Engineer: The binder covers a mostly helical surface, with hydrophobic side chains among charged ones, on the pentacotripeptide-repeat region of a PRORP domain-containing protein from Trifolieae.

The target is: MHDRGQPPNVITYSSILDALFKNHQVDKAIELLAKIKDQGIQLNFYTYTILVRGLCKNGRIKDALEIYRELLIKGYHFDVKMYNVMIDGICNKGLFDEALSLMSKMEDNGCNPNCITYTTLIHALSKNGMNEKAVKLHHEMIARGLSYE

The starting 78-residue minibinder is: SDDDDDDEDEEEVDLLIELAIKLNLLEQLYQVIRDQNPERAEKLADEIDIIIEELKQGQSPEVLIEKVDNIYKKYAAQ

Modelled complex:
Amino acid sequence: MHDRGQPPNVITYSSILDALFKNHQVDKAIELLAKIKDQGIQLNFYTYTILVRGLCKNGRIKDALEIYRELLIKGYHFDVKMYNVMIDGICNKGLFDEALSLMSKMEDNGCNPNCITYTTLIHALSKNGMNEKAVKLHHEMIARGLSYE
Amino acid sequence: SDDDDDDEDEEEVDLLIELAIKLNLLEQLYQVIRDQNPERAEKLADEIDIIIEELKQGQSPEVLIEKVDNIYKKYAAQ
């Protein structure tokens, strides 16, 4: 599953961290990360994308956004799949203004929202009674040619 | 029995570090074998992937460490 073109340390720790997140052992994954950093073990962007994804899928949105902000400061770029995972996690926490803000920031960072980005937000807004915002996003999605097919 | 005490969490994370060190040895061994015997290297990679899958399923790091030691002996013997 993991890219064996990465250095052995990156492969190993990425695999273990991913396994812990998928078994919902989030606190152990975070503690392991802290010990990795204390030991001076070098990780890379590949490992950090696994961390952000795992934290988001396990409801640790504040931790995930902290890592995301640090990576942006360092000049890294996330793809649309990663933004969609983060937006979904933020929506599941009911933080809709933050999710809308992140969608705007992904465009500012050169990553265009896609159909999944819009449908994730529209579904979450509609489900929570925010129909005016959902309709606005639906019209915006159509105007951009991102309707379902 | 199960215990929320920090002692058990620290001990298990220490075992995860030990597991990581041993898995790293397997990954280094994979790199050595890959150029000389790609078929054998692929089999080693498959065994590593099984260990990671067992961890994902919740298997104890203690059990996995023993399995990794046995895998290392198997592939380092040649």
């Amino acid at each position: 599953m993991h890219d064996r073109g990465q250095p052995p340390n990156v492969i190993t720790y990425s695999s273990i961290l991913d396994a812990l997140f998928k078994n919902h052992q989030v606190d152990k994954a975070i503690e392991l990360l802290a010990k990795i950093k204390d030991q001076g073990i070098q990780l890379n962007f590949y490992t950090y994308t696994i961390l952000v994804r795992g934290l988001c899928k396990n409801g640790r949105i504040k931790d995930a956004l902290e890592i995301y902000r640090e990576l942006l400061i360092k000049g890294y770029h996330f793809d649309v799949k990663m933004y969609n995972v983060m937006i979904d996690g933020i929506c599941n926490k009911g933080l809709f203004d933050e999710a809308l803000s992140l969608m705007s920031k992904m465009e500012d960072n050169g990553c265009n929202p896609n159909c999944i980005t819009y449908t994730t937000l529209i579904h979450a807004l509609s489900k929570n009674g925010m129909n005016e915002k959902a309709v606005k996003l639906h019209h915006e999605m159509i105007a951009r040619g991102l309707s379902y097919e | 029995s199960d215990d929320d005490d920090d002692d058990e969490d620290e001990e298990e994370v220490d075992l995860l570090i030990e597991l990581a060190i041993k898995l790293n040895l397997l990954e280094q061994l994979y790199q050595v074998i890959r150029d000389q015997n790609p078929e054998r290297a692929e089999k080693l990679a498959d065994e590593i992937d099984i260990i990671i899958e067992e961890l994902k399923q919740g298997q104890s790091p203690e059990v996995l460490i023993e399995k990794v030691d046995n895998i290392y002996k198997k592939y380092a013997a040649q």

Analyst: All structures and outcomes here are computed predictions about the interface, not measurements.

Engineer: Evaluate the binder swaps E12Q, L19V, I52F and K56Y: better, worse or equivalent? E12 forms a salt bridge with target K28, L19 has no steady contact, I52 touches target S15, and K56 meets target A19 and K22.

Analyst: A better predicted binder, which becomes the parent sequence. The pose shifts. Q12 keeps its contact without the salt bridge, and F52 still meets target S15. Y56 hydrogen-bonds to target D18 and, through its backbone, N23. Those bonds may help, but no swap is isolated.

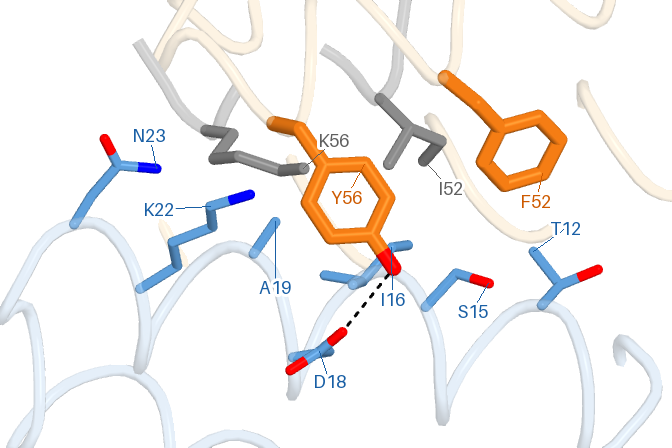
K56Y and I52F, with old side chains gray, new ones orange, and target residues including S15, D18 and N23 blue. Throughout, dashed lines are the polar contacts of just the one model drawn; the discussion ignores those that don't recur across predictions.

Engineer: Suppose D9N, N24R, F52L and L55E go in. What happens? D9 lies by target D27 and K28, N24 touches target P8, F52 meets target S15, and L55 covers target I16 and A19.

Analyst: Binding would probably weaken sharply, and no reliable pose emerges. A charge facing hydrophobic target I16 and A19 is one plausible cause.

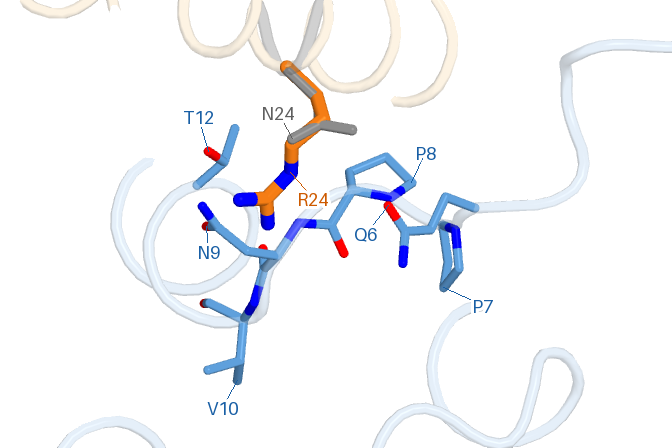
N24R overlaid on the earlier pose, near target P8 and N9.

Engineer: What would you anticipate from I17F and A20G? I17 rests against target L32 and K35, and A20 against target P8 and Y13.

Analyst: A predicted improvement, so both join the parent sequence. F17 keeps those contacts and adds target Y13, I36, Q39 and I41, while the backbones of binder F17 and I21 hydrogen-bond to target Y13. G20 only grazes the surface. The ring seems to fill this patch better, perhaps with glycine making room.

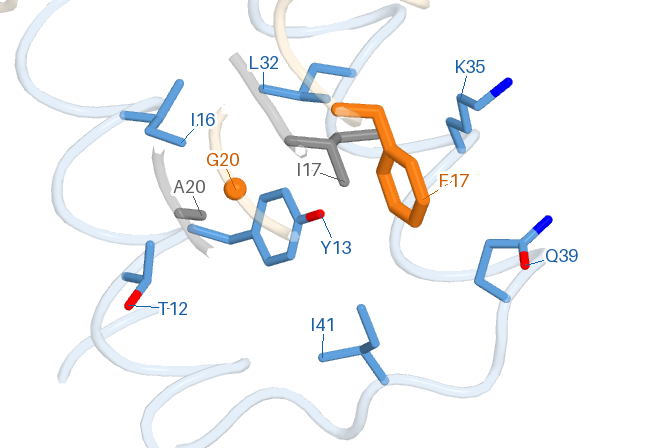
I17F and A20G beside target Y13, L32, Q39 and I41.

Engineer: Any penalty from Y30S and L55D? Y30 has no steady contact, while L55 sits on target I16 and A19.

Analyst: Yes, a large predicted penalty, with no dependable pose. Aspartate is costly to bury and probably suits that nonpolar patch poorly.

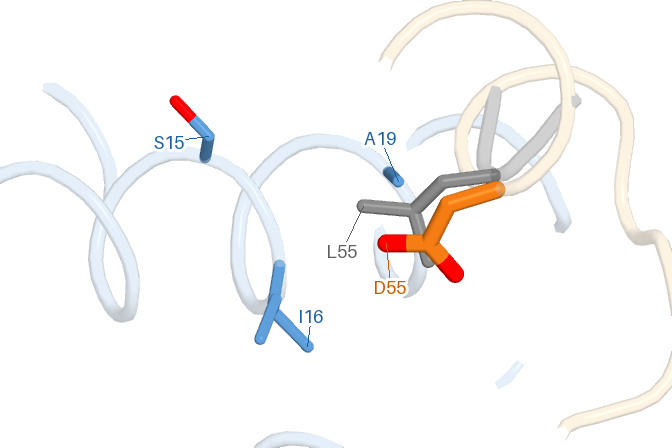
L55D overlaid on the earlier pose, near target I16 and A19.

Engineer: Which way would Q12W, E27Y, F52K and Y56S move binding? Q12 touches target K28, E27 grazes target P8, F52 meets target S15, and Y56 engages target D18, A19, K22 and N23.

Analyst: Steeply downward in the prediction, leaving the binder's placement uncertain. Losing both aromatic contacts on its second helix could explain this, though the other swaps may contribute.

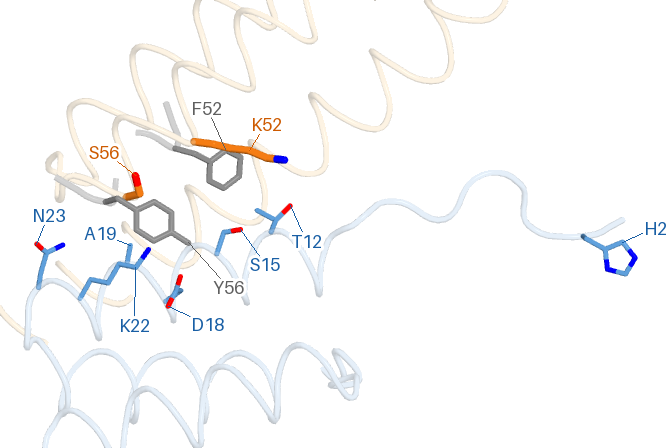
Y56S and F52K with target S15, D18 and K22.

Engineer: How does Y30S with F52T compare with the parent sequence? Of the old residues, only F52 has a steady partner, target S15.

Analyst: A worse predicted binder. T52 loses that contact, and binder Q12 leaves target K28, although binder L16 and V19 gain target I16. Threonine may be too short to replace the ring.

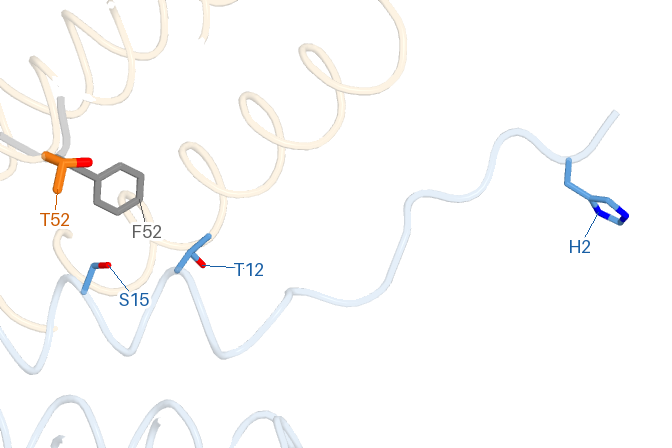
F52T near target T12 and S15.

Engineer: Suppose a round brings F17L, Y30Q, A45F and F52Y. F17 fills the patch around target Y13 and L32, F52 meets target S15, and the others lack steady contacts. What follows?

Analyst: Binding would probably weaken. L17 loses target K35, I36 and I41, while Y52 keeps target S15. Leucine's smaller reach is a likely cause, though several neighboring contacts also change.

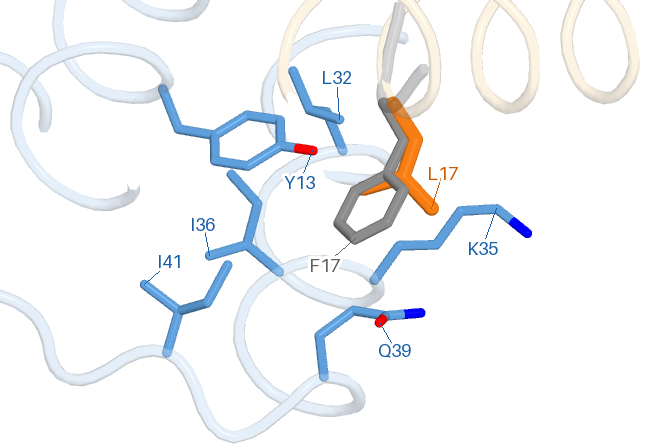
F17L among target Y13, L32, I36 and I41.

Engineer: What do you expect from F52E and Q57Y? F52 lies against target S15, and Q57 brushes target N23.

Analyst: A large predicted decline. E52 has no steady contact, Y57 remains peripheral, and binder Y56 loses its hold on target D18. Glutamate near that acidic residue may unsettle this end of the interface.

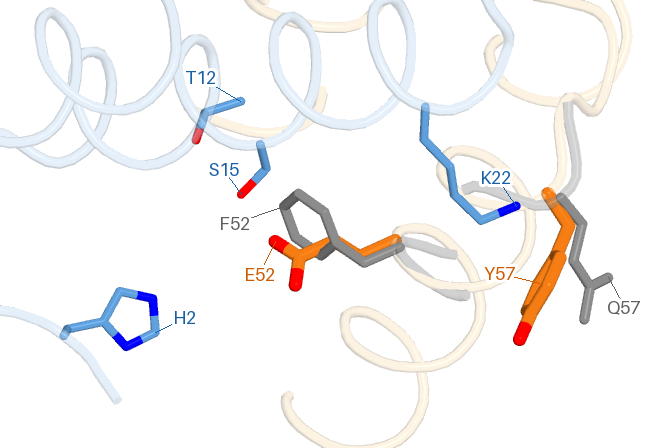
F52E and Q57Y with target T12, S15 and K22.

Engineer: Is there a cost to D14T, N24S, E27M and L55R? D14 forms a salt bridge with target K35, N24 hydrogen-bonds to target N9's backbone, E27 skims target P8, and L55 covers target I16 and A19.

Analyst: Yes, a heavy computed cost, with no trustworthy pose. Either charge at binder position 55 now accompanies a collapse, suggesting a need for hydrophobicity. Removing the salt bridge may matter too.

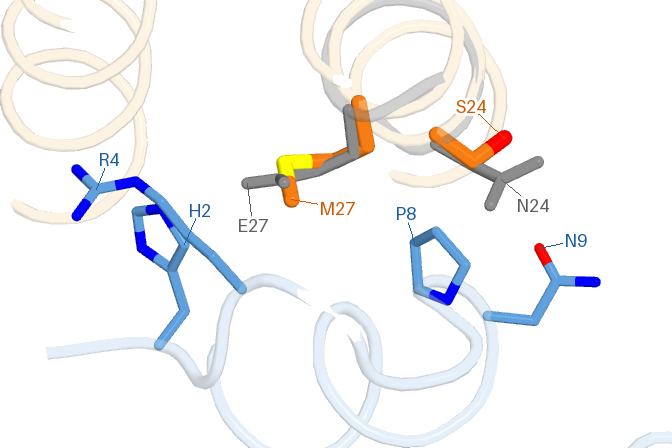
N24S and E27M overlaid on the earlier pose, near target P8 and N9.

Engineer: In what direction would A45M and Y56F move binding? A45 has no steady partner, while Y56 hydrogen-bonds to target D18 and lies across D18, A19 and K22.

Analyst: Downward, as modelled. F56 preserves the packing and the backbone bond to target N23 but loses the bond to target D18. M45 makes no steady contact, so the missing hydroxyl is the likelier cause.

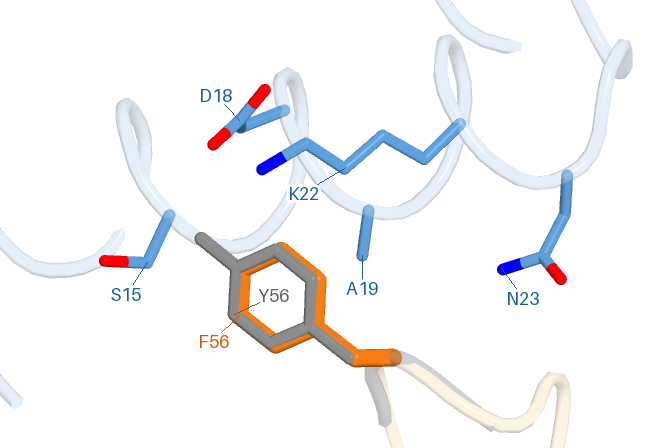
Y56F beside target D18, A19, K22 and N23.

Engineer: Evaluate V19S, L23Q, Q31K and I48D. V19 grazes target I16, L23 touches target T12, and the other two have no steady target contact.

Analyst: A far worse predicted binder, without a settled pose. Three hydrophobic side chains turn polar or charged, which might disturb the binder's own fold as well as the interface.

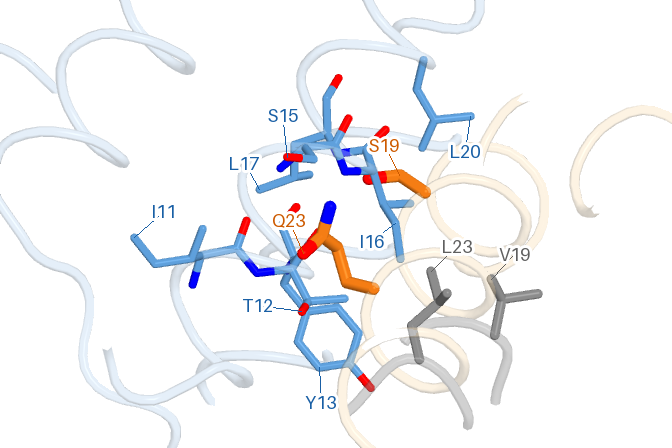
L23Q and V19S overlaid on the earlier pose, near target T12 and I16.

Engineer: Suppose F17W and Q57M are introduced. F17 contacts target Y13, L32, K35, I36, Q39 and I41, while Q57 just reaches target N23. What happens?

Analyst: Probably little change in predicted binding, so the parent sequence stays. W17 keeps the same partners and M57 remains marginal, though binder N24 loses its bond to target N9. The patch appears to accept either ring.

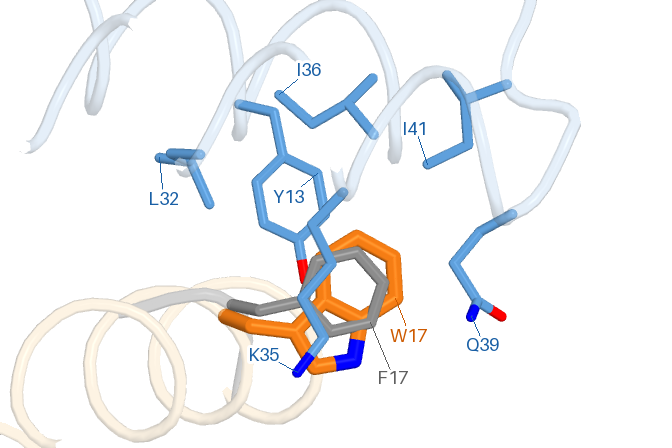
F17W among target Y13, L32, K35 and I41.

Engineer: What would you anticipate from F52S and Y56H? F52 meets target S15, and Y56 engages target D18, A19, K22 and N23.

Analyst: A decline in predicted binding. S52 hardly reaches target S15. H56 keeps both hydrogen bonds but loses packing against target D18 and K22, suggesting that these positions need bulk as well.

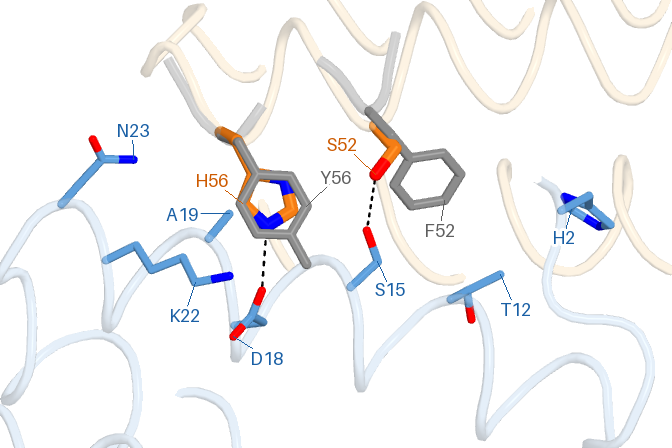
Y56H and F52S with target S15, D18 and K22.

Engineer: Any penalty from G20L, E27M, A45S and Y56E? G20 skims target T12, Y13 and I16, E27 brushes target P8, A45 has no steady contact, and Y56 bonds to target D18 and N23.

Analyst: Yes, a severe one is predicted, and no convincing pose remains. Leucine could crowd the close approach at binder position 20, and E56 could repel target D18.

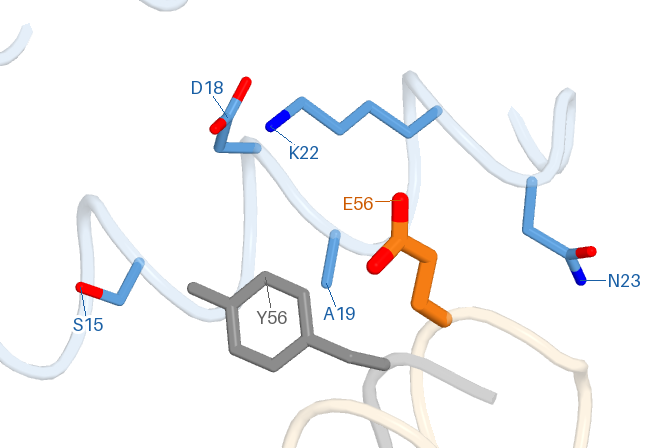
Y56E near target D18, A19 and K22.

Engineer: Where would N24V and Q57H take binding? N24 touches target N9 and bonds to its backbone, while Q57 grazes target N23.

Analyst: Far downward, by prediction. The binder adopts a different pose, with V24 against target Y13, K35 and Q39, and H57 without a steady partner. Valine's side chain cannot hydrogen-bond and may favor that more hydrophobic site.

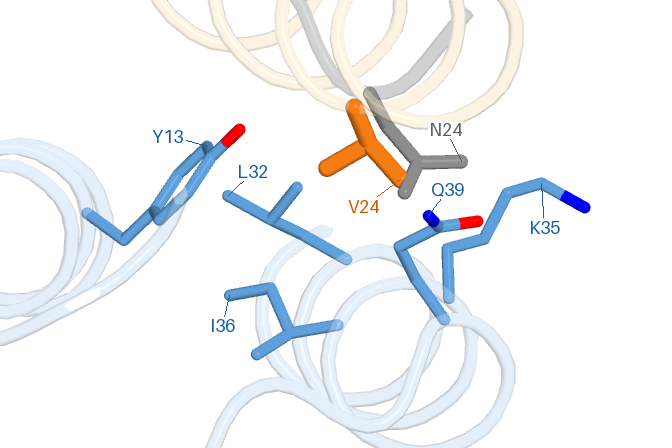
N24V with the old binder overlaid on the new pose, near target Y13, K35 and Q39.

Engineer: Are E27L and A45K better, worse or equivalent? E27 only brushes target P8, and A45 has no steady contact.

Analyst: Much worse in the prediction, with no reliable placement. Those sparse contacts don't explain it.

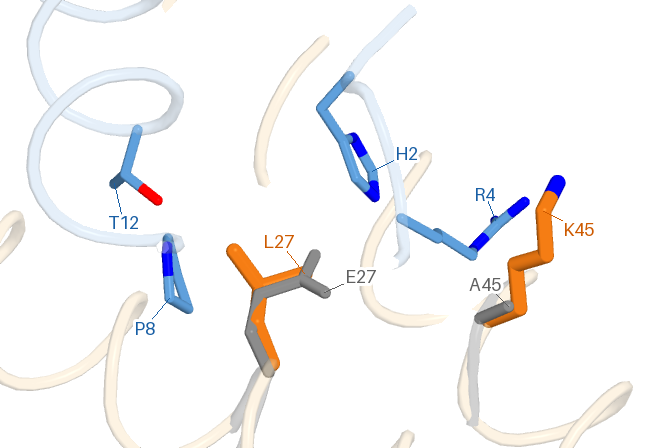
E27L and A45K overlaid on the earlier pose, near target R4 and P8.

Engineer: Which design comes out best, and what does this target want?

Analyst: The best carries E12Q, I17F, L19V, A20G, I52F and K56Y. It is predicted to bind far better than the start, with a confidently modelled interface.

Its sequence is: SDDDDDDEDEEQVDLLFEVGIKLNLLEQLYQVIRDQNPERAEKLADEIDIIFEELYQGQSPEVLIEKVDNIYKKYAAQ

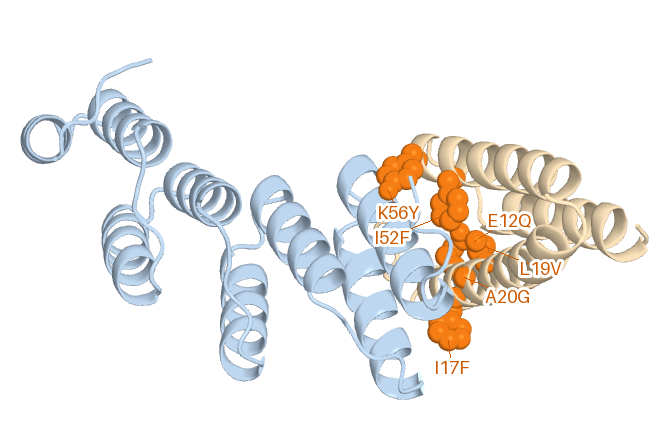
The final complex, with the target pale blue, the binder pale orange, and side chains changed from the start as orange spheres.

Analyst: On the binder's first helix, the predictions favor phenylalanine or tryptophan at 17 for the patch around target Y13 and L32, alongside a tiny residue at 20. The best design also keeps D14 paired with target K35, L23 on target T12, and N24 bonded to target N9.

On the second helix, they favor phenylalanine at 52 over target S15, leucine at 55 on target I16 and A19, and tyrosine at 56 to both pack against and hydrogen-bond to target D18.

They argue against charges at 52 or 55, small residues at 52, an acid at 56, and bulk at 20. Since every round combines swaps, each preference remains an inference.